The target is a ChrR-like cupin domain-containing protein from Bacillaceae.

Target sequence: MSEKAVQQRESRYVPASKEWKPLPFEGVFLKTLYRFEEGGSTVLIKMEPNSSFPLHTHPADEEVYVIEGEVRVGKYQLSQGDYLFTPQETIHAPFTREGCILFARSSKALEFLKKEKNTRGEKQ

Starting nanobody, numbered sequentially rather than by an antibody scheme: QLQLVESGGGLVQAGGSMRLSCAASRNYLSYEMGWHRQAPGKQRELVAKIWGDKTTYADSVKGRFTISRDNTKNTVYLQMNSLKVEDTAVYYCAAEEILPDEEYWGQGTQVTVSS

The predicted pose of the binder on its target:
């Protein structure tokens, strides 16, 4: 059994040429920059015009900075250069009309929430 | 840490049917769930994947295999119909975290299709 109490962390280099990974919902792409030991990450998110990021919550605080374009997050309309701090346990589903590129950071992985649709076979 | 346990594999005759199950140790809504398979001497290949209501199938299994889920049981299924000898492989359940794109795998279950 190995013991990993504390170790020196190394720098993380990600070249600009890293490919965008399409996510399993339309119009949204991911580029992971750094992964935290708590399970979260720092990422770039690209959203095509008229796309949404599905409803989710963050168990830890989230920081978002708009590199390009615009995005609506809850009641906030963000445009290029805007920053939003979102406290843990906030539920949101970002939407963009014109498309955007976002820098986002949270120390713990987000959790997607189920839509209210009733599907056959869903049972406790 | 998400744990995945496959079950339902075994021996089946060609033309037959079999259902595989993958039980997750906790809620998997933040994961794209899927089945992969690896035949002897071949690379592991995607068979089917599901996130929400969206499904994707490999061309070789379209129309014969169906991926589905029962979220109340944290379980994903692969219904395999019209089985062919070529479907013989170890079938692995996988979970790909949407963000930050980490993968988790079960230990696999053998499916053997005899003629």
């Amino acid at each position: 059994m190995s013991e990993k109490a504390v170790q020196q962390r190394e720098s993380r280099y990600v070249p600009a040429s890293k490919e965008w990974k399409p996510l399993p919902f339309e119009g949204v792409f991911l580029k992971t920059l750094y992964r935290f030991e708590e399970g979260g990450s720092t990422v770039l998110i690209k959203m095509e015009p008229n796309s949404s990021f599905p409803l989710h919550t963050h168990p830890a605080d989230e920081e978002v900075y708009v590199i390009e374009g615009e995005v609506r997050v809850g009641k906030y309309q963000l445009s290029q250069g805007d920053y939003l701090f979102t406290p843990q346990e906030t539920i949101h589903a970002p939407f963009t009309r014109e498309g955007c590129i976002l820098f986002a950071r949270s120390s713990k992985a987000l959790e997607f929430l189920k839509k209210e649709k009733n599907t056959r076979g869903e049972k406790q | 840490q998400l744990q995945l346990v496959e079950s339902g594999g075994g021996l089946v005759q060609a033309g037959g049917s079999m259902r595989l199950s993958c039980a997750a140790s906790r809620n998997y809504l933040s994961y794209e769930m899927g089945w992969h398979r690896q035949a002897p001497g071949k690379q592991r290949e995607l068979v089917a994947k599901i996130w929400g209501d969206k499904t994707t199938y490999a061309d070789s299994v379209k129309g014969r295999f169906t991926i589905s889920r029962d979220n109340t049981k944290n379980t994903v299924y692969l219904q395999m119909n019209s089985l062919k000898v070529e479907d013989t492989a170890v079938y692995y359940c996988a979970a790909e975290e949407i963000l930050p794109d980490e993968e988790y795998w079960g230990q696999g279950t053998q499916v053997t299709v005899s003629s």

Every structure and change in binding here is a computational prediction, unconfirmed by measurement.

Round 1. Is E32L + D101E predicted to raise, lower or preserve the starting nanobody's binding?

Result: It lowers predicted binding, so the starting design remains the template, the running best on which each round builds. Binder Glu32 in CDR1 rests on target Pro24, while Asp101 in CDR3 lies against target Leu30 and forms a salt bridge with Lys21. The variant cannot be placed reliably, so contacts do not explain the loss.

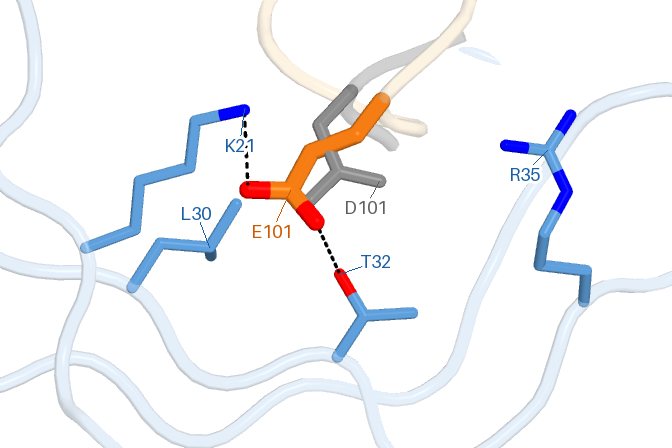
D101E near target Lys21, Leu30 and Arg35, with the old side chain gray, the new one orange and target residues blue. Each close-up shows one of several predicted models, with close polar atoms joined by dashes; a bond that most other predictions lack is treated as absent in the text.

Round 2. Is K54Y + E102R bad news for predicted binding?

Result: No, the prediction is good news, and both swaps enter the template. In CDR2, Lys54 only grazes target Pro24, whereas Tyr54 packs against Pro24 and Phe25, rings that suit an aromatic partner. In CDR3, Arg102 trades a salt bridge with target Arg35 for hydrogen bonds to the backbone of Phe36 and Gly39. Either swap could supply the gain.

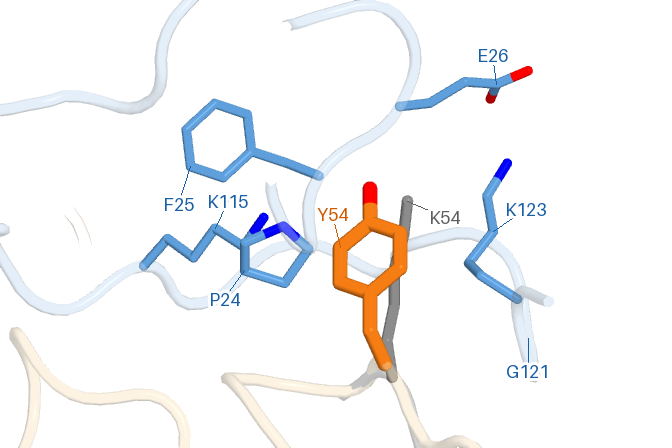
K54Y beside target Pro24 and Phe25.

Round 3. Is W51F + P100N + D101E a predicted upgrade?

Result: Yes, an upgrade, and all three are carried forward. The smaller Phe51 in CDR2 keeps tryptophan's contacts with target Pro24, Phe25 and Phe112, though not Pro54. In CDR3, Asn100 adds hydrogen bonds to target Arg35 and Gly39, while Glu101 loses aspartate's salt bridges but still bonds to target Thr32. The backbone of binder Leu99 gains hydrogen bonds to target Thr32 and Ser41, perhaps because removing proline lets the loop resettle, though no swap is isolated.

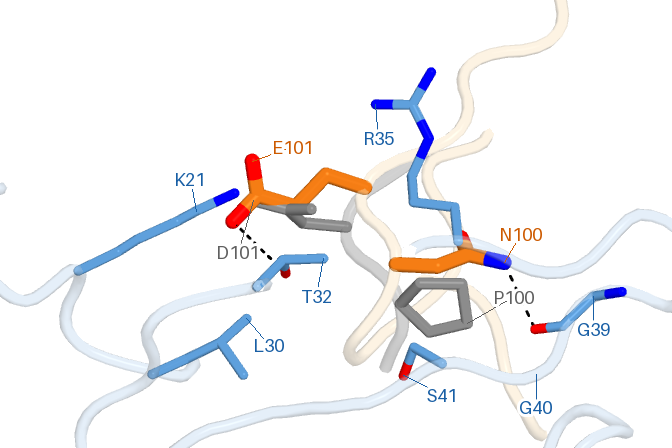
P100N and D101E among target Lys21, Thr32, Arg35 and Gly39.

Round 4. Does E32G + L99P + R102K raise, lower or preserve modelled binding?

Result: It lowers modelled binding sharply and is discarded. No dependable complex emerges. In the template, Leu99 packs against target Phe53 and Leu110 and makes backbone hydrogen bonds that proline, lacking an amide hydrogen, could disrupt. Glycine also removes the side chain touching target Pro24, while Lys102 keeps a positive charge.

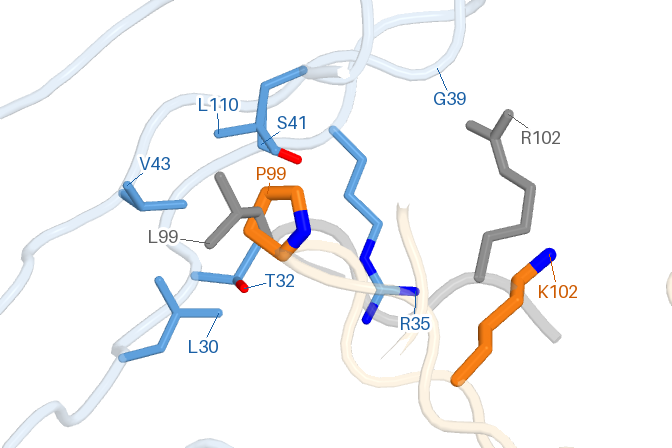
L99P and R102K with target Thr32, Arg35, Ser41 and Leu110.

Round 5. Is I98K + L99W + E101D bad news for computed binding?

Result: Yes, very bad news in the prediction, and the template stands. Binder Ile98 in CDR3 sits on target Pro24 and Phe112, a nonpolar spot ill suited to lysine. Tryptophan may crowd the space binder Leu99 fills, and aspartate shortens the side chain touching target Thr32. Without a reliable pose, these remain inferences.

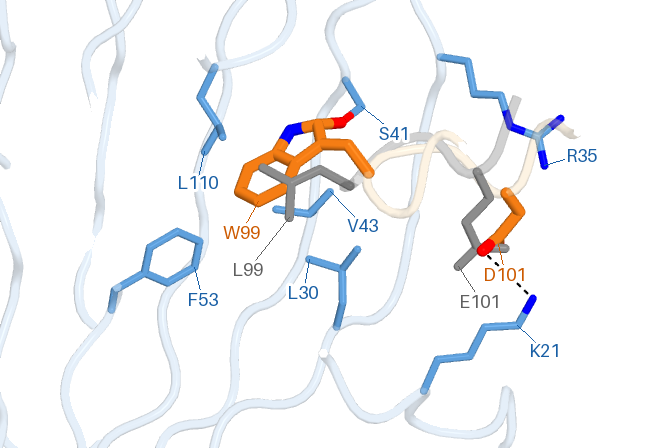
L99W and E101D with target Lys21, Leu30, Phe53 and Leu110.

Round 6. Is Y54K + N100Y expected to be an upgrade?

Result: No, a large predicted downgrade, and neither swap is kept. The binder gives up the Tyr54 ring on target Pro24 and Phe25, and its compact, hydrogen-bonding Asn100 becomes bulky beside target Arg35 and Gly39. The variant's placement is too uncertain to show which matters.

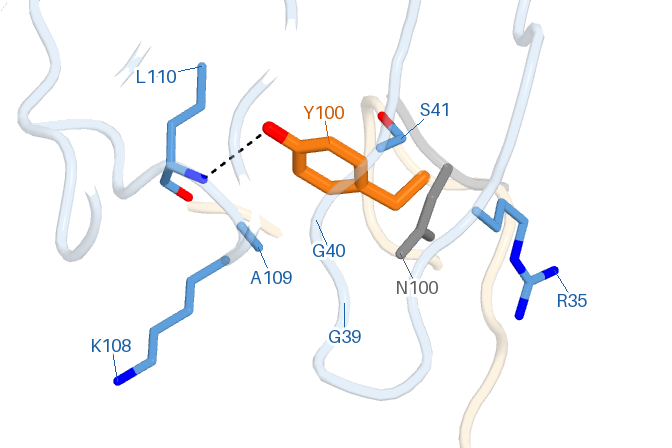
N100Y near target Arg35, Gly39 and Gly40.

Round 7. Is I98F + E101Y + R102S predicted to raise, lower or preserve binding?

Result: It lowers predicted binding greatly, leaving the template unchanged. No trustworthy pose is found. Aromatic rings may fit poorly where binder Ile98 meets target Pro24 and Phe112 and where binder Glu101 bonds to target Thr32, but losing Arg102 from the binder could also contribute.

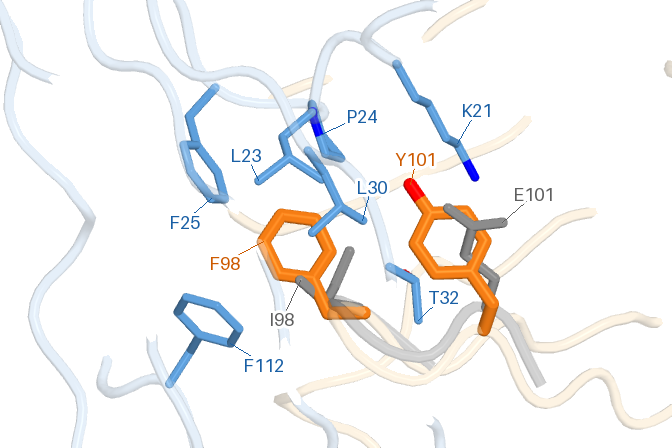
E101Y and I98F, laid onto the earlier design's pose, near target Lys21, Pro24, Thr32 and Phe112.

Round 8. Is I98L + L99H bad news for modelled binding?

Result: Yes, modelled binding falls steeply, and the pair is dropped. Leucine changes the branching against target Pro24 and Phe112, and histidine brings polarity to the side chain facing target Phe53 and Leu110. The variant has no convincing placement, but shape or nonpolar character plausibly matters here.

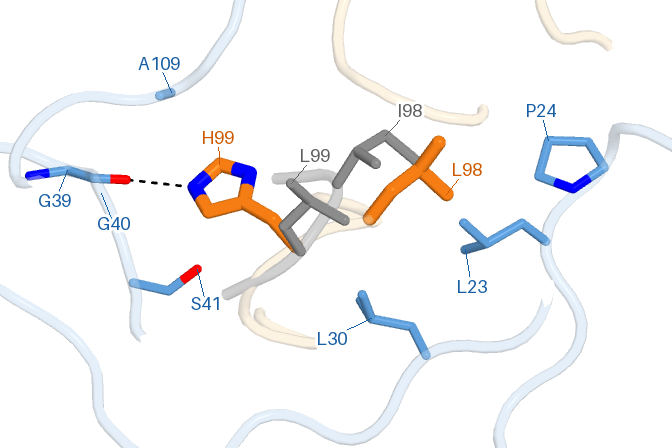
L99H and I98L with target Leu23, Pro24, Leu30 and Ser41.

Round 9. Is I98Y + N100D a computed upgrade?

Result: No, a severe downgrade, so the template stays. Tyrosine may be too large for the spot on target Pro24 and Phe112. Aspartate, unlike asparagine, cannot donate a side-chain hydrogen bond to the target backbone at Gly39. There is no dependable pose to check either idea against.

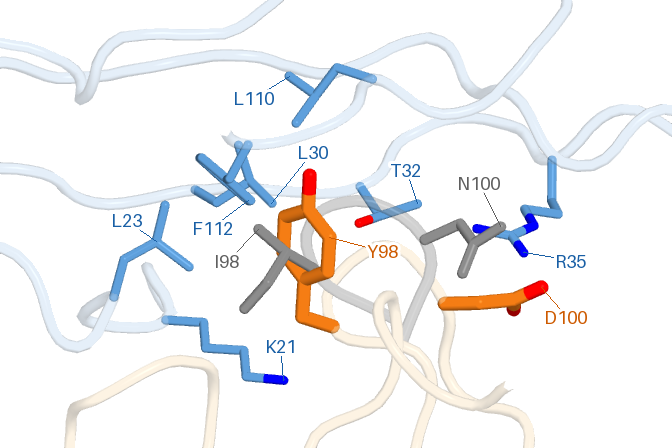
I98Y and N100D with target Leu23, Arg35 and Phe112.

Round 10. Does S30R + Y54K + E101R raise, lower or preserve predicted binding?

Result: It roughly preserves predicted binding and is not adopted. Arg30 in CDR1 lies against target Ala109, Leu110 and Phe112, which serine only brushes. However, binder Lys54 loses target Phe25, binder Arg101 puts a like charge near target Lys21, and that lysine's salt bridge with binder Glu96 disappears. Gains and losses may cancel.

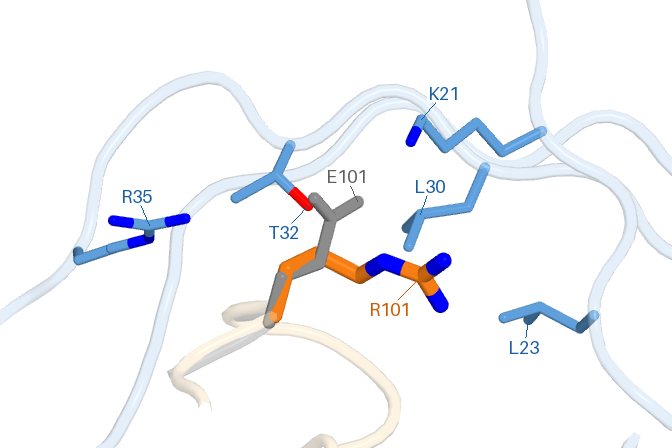
E101R beside target Lys21, Leu30 and Thr32.

Round 11. Is G52L bad news for computed binding?

Result: No, the prediction is very good news, and Leu52 joins the template. Glycine at this CDR2 position makes no lasting contact, whereas leucine reaches target Pro54 and Lys114. Binder Asp53 gains a salt bridge with that lysine, and binder Leu29 gains packing on target Glu111 and a backbone hydrogen bond with Phe112. Covering unused surface apparently outweighs the hydrogen bonds CDR3 loses to target Ser41 and Gly39.

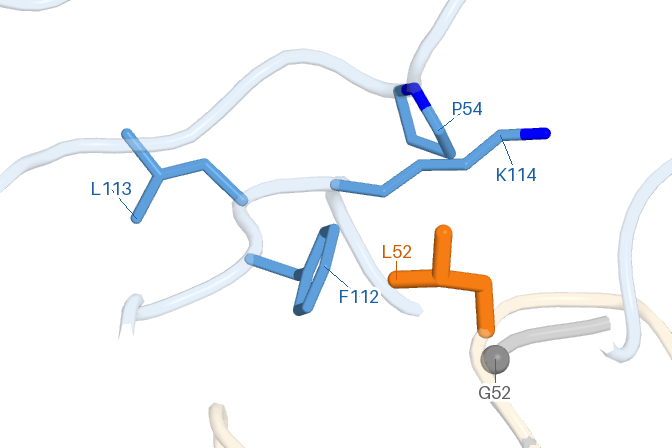
G52L beside target Pro54, Phe112 and Lys114.

Round 12. Is E32L + D53E + E97I a predicted upgrade?

Result: No, more of a sidegrade, and the template holds. Binder Leu32 still touches target Pro24, and Glu53 moves the salt bridge to target Lys115. In CDR3, Ile97 loses glutamate's hydrogen bond to the target's Gly40 backbone. New contacts, including binder Leu99 on target Leu30, may compensate.

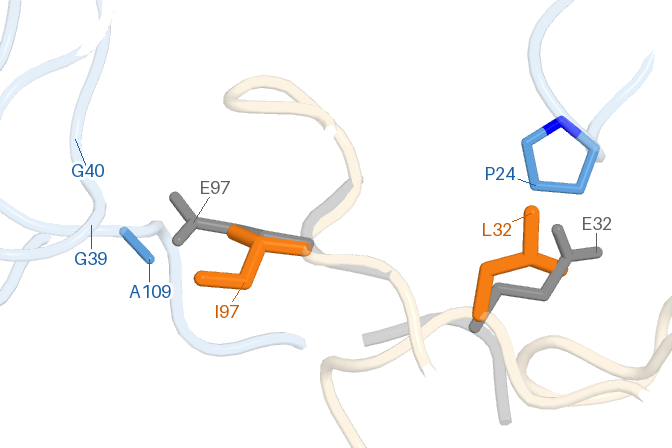
E97I and E32L with target Pro24, Gly40 and Ala109.

Round 13. Is Y54K + E97I expected to raise, lower or preserve binding?

Result: Expected binding is about preserved, and neither swap is retained. Both new side chains make only glancing contact, but binder Leu99 and Asn100 regain hydrogen bonds to target Ser41 and Gly39. With Y54K tolerated again, N100Y becomes the likelier cause of the drop in round 6.

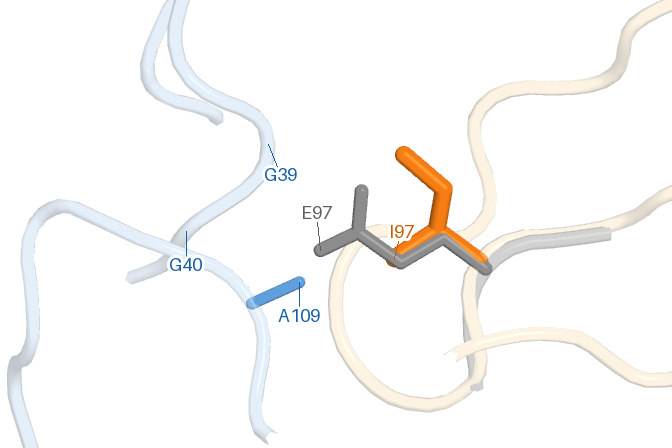
E97I near target Gly39, Gly40 and Ala109.

Round 14. Is N27G + E32Y + R102K bad news for predicted binding?

Result: Yes, the prediction is bad news, so the template stays. Gly27 in CDR1 gives up only a faint touch on target Glu111, and binder Tyr32 keeps target Pro24. Binder Lys102 lacks arginine's hydrogen bonds to the target backbone at Phe36 and Glu37, and binder Leu29 loses its hold on target Glu111 and Phe112. Either loss could matter.

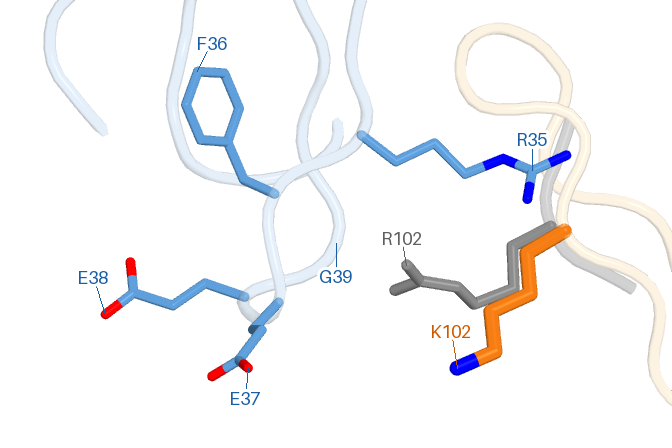
R102K beside target Arg35, Phe36 and Glu37.

Round 15. Is D53E a modelled upgrade?

Result: No, a sidegrade, and the template keeps Asp53. The longer glutamate loses the salt bridge with target Lys114 and finds no steady partner, suggesting that this bridge contributes little.

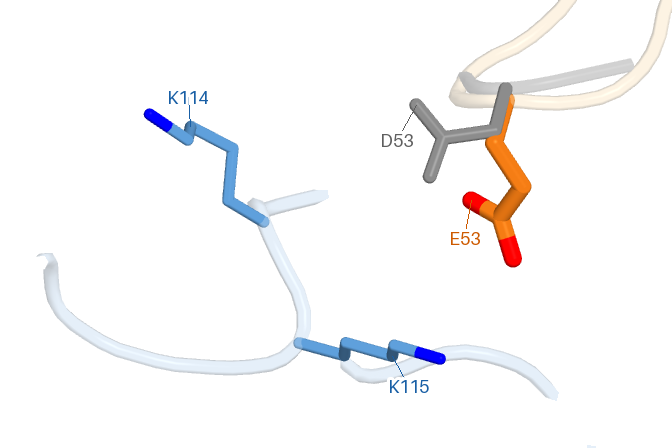
D53E near target Lys114 and Lys115.

Round 16. Does L29D + N100P + R102Q raise, lower or preserve computed binding?

Result: It lowers computed binding sharply and is set aside. Binder Asp29 merely skims target Phe112, Pro100 loses asparagine's hydrogen bond to target Gly40, and Gln102 makes no persistent contact. All three binder positions surrender bonds to the target backbone, which may explain the size of the fall.

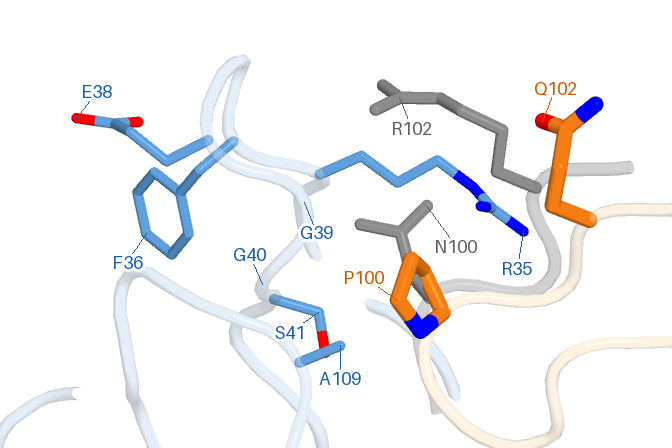
N100P and R102Q with target Arg35, Phe36, Gly39 and Gly40.

Round 17. Is N27R + L99K bad news for modelled binding?

Result: Yes, very bad news in the prediction, and both are rejected. The variant cannot be positioned with confidence. Since binder Asn27 hardly touches the target, suspicion falls on putting a charge where binder Leu99 meets the target's nonpolar Phe53 and Leu110.

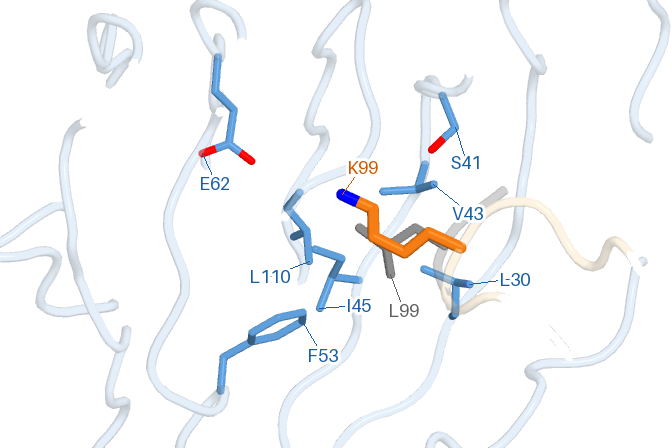
L99K among target Val43, Phe53 and Leu110.

Round 18. Is R102Y a predicted upgrade?

Result: No, a downgrade, and the template keeps Arg102. Tyrosine removes the like charge near target Arg35 but forfeits the hydrogen bonds to the Phe36 and Glu37 backbone. Binder Leu29 and Glu97 lose contacts too. Arginine's bonding seems worth more than its repulsion costs.

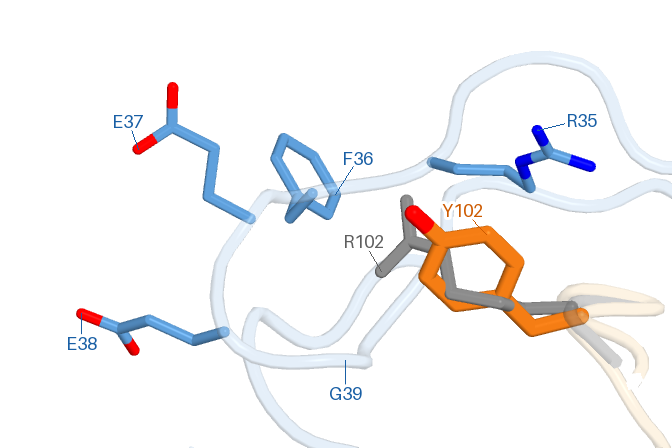
R102Y beside target Arg35, Phe36 and Glu37.

Round 19. Is L29Q + D53L + E96R predicted to raise, lower or preserve binding?

Result: It lowers predicted binding and is not kept. Binder Gln29 bonds to the target's Phe112 backbone but no longer rests on Glu111. Leu53 in CDR2 and Arg96 in CDR3 lose salt bridges to target Lys114 and Lys21, respectively. Both bridges have been lost before without clear cost, so they may not explain the decline.

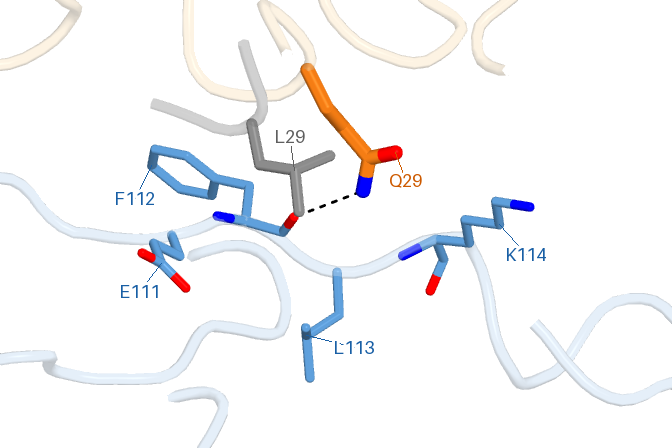
L29Q near target Glu111 and Phe112.

The best design is the round 11 template, carrying W51F + G52L + K54Y + P100N + D101E + E102R. It is predicted to bind far better than the start, with moderate confidence in its interface.

Final sequence: QLQLVESGGGLVQAGGSMRLSCAASRNYLSYEMGWHRQAPGKQRELVAKIFLDYTTYADSVKGRFTISRDNTKNTVYLQMNSLKVEDTAVYYCAAEEILNEREYWGQGTQVTVSS

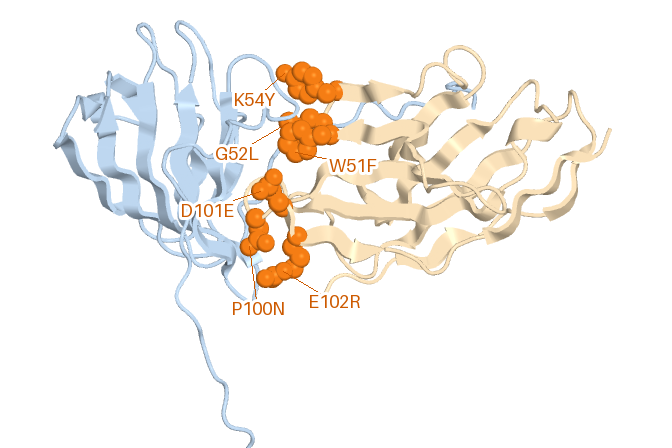
The whole final complex, target pale blue and binder pale orange, with side chains that differ from the start as orange spheres.

The predictions favor a binder that covers this target's nonpolar patches and hydrogen-bonds to its backbone. In CDR2, the clearest gain is leucine at 52, reaching target Pro54 and Lys114. Binder Phe51 and Tyr54 suit the rings of target Pro24 and Phe25, although the tyrosine appears replaceable. In CDR1, Leu29 is favored against target Glu111 and Phe112.

In CDR3, they favor aliphatic Ile98 on target Pro24 and Phe112, and Leu99 on target Phe53 and Leu110. Beside these, the binder does best with a compact hydrogen-bonding residue, Asn100, and with Arg102 reaching the target backbone at Phe36 and Glu37. Binder Glu96 and Glu101 complement target Lys21, though individual salt bridges seem dispensable, and binder positions 30, 53 and 97 tolerate some change.

The predictions argue against replacing binder Arg102 and, above all, against putting charge, aromatic bulk or proline into the Ile98 and Leu99 pair. Every variant altering that pair fares far worse, although each carries more than one swap.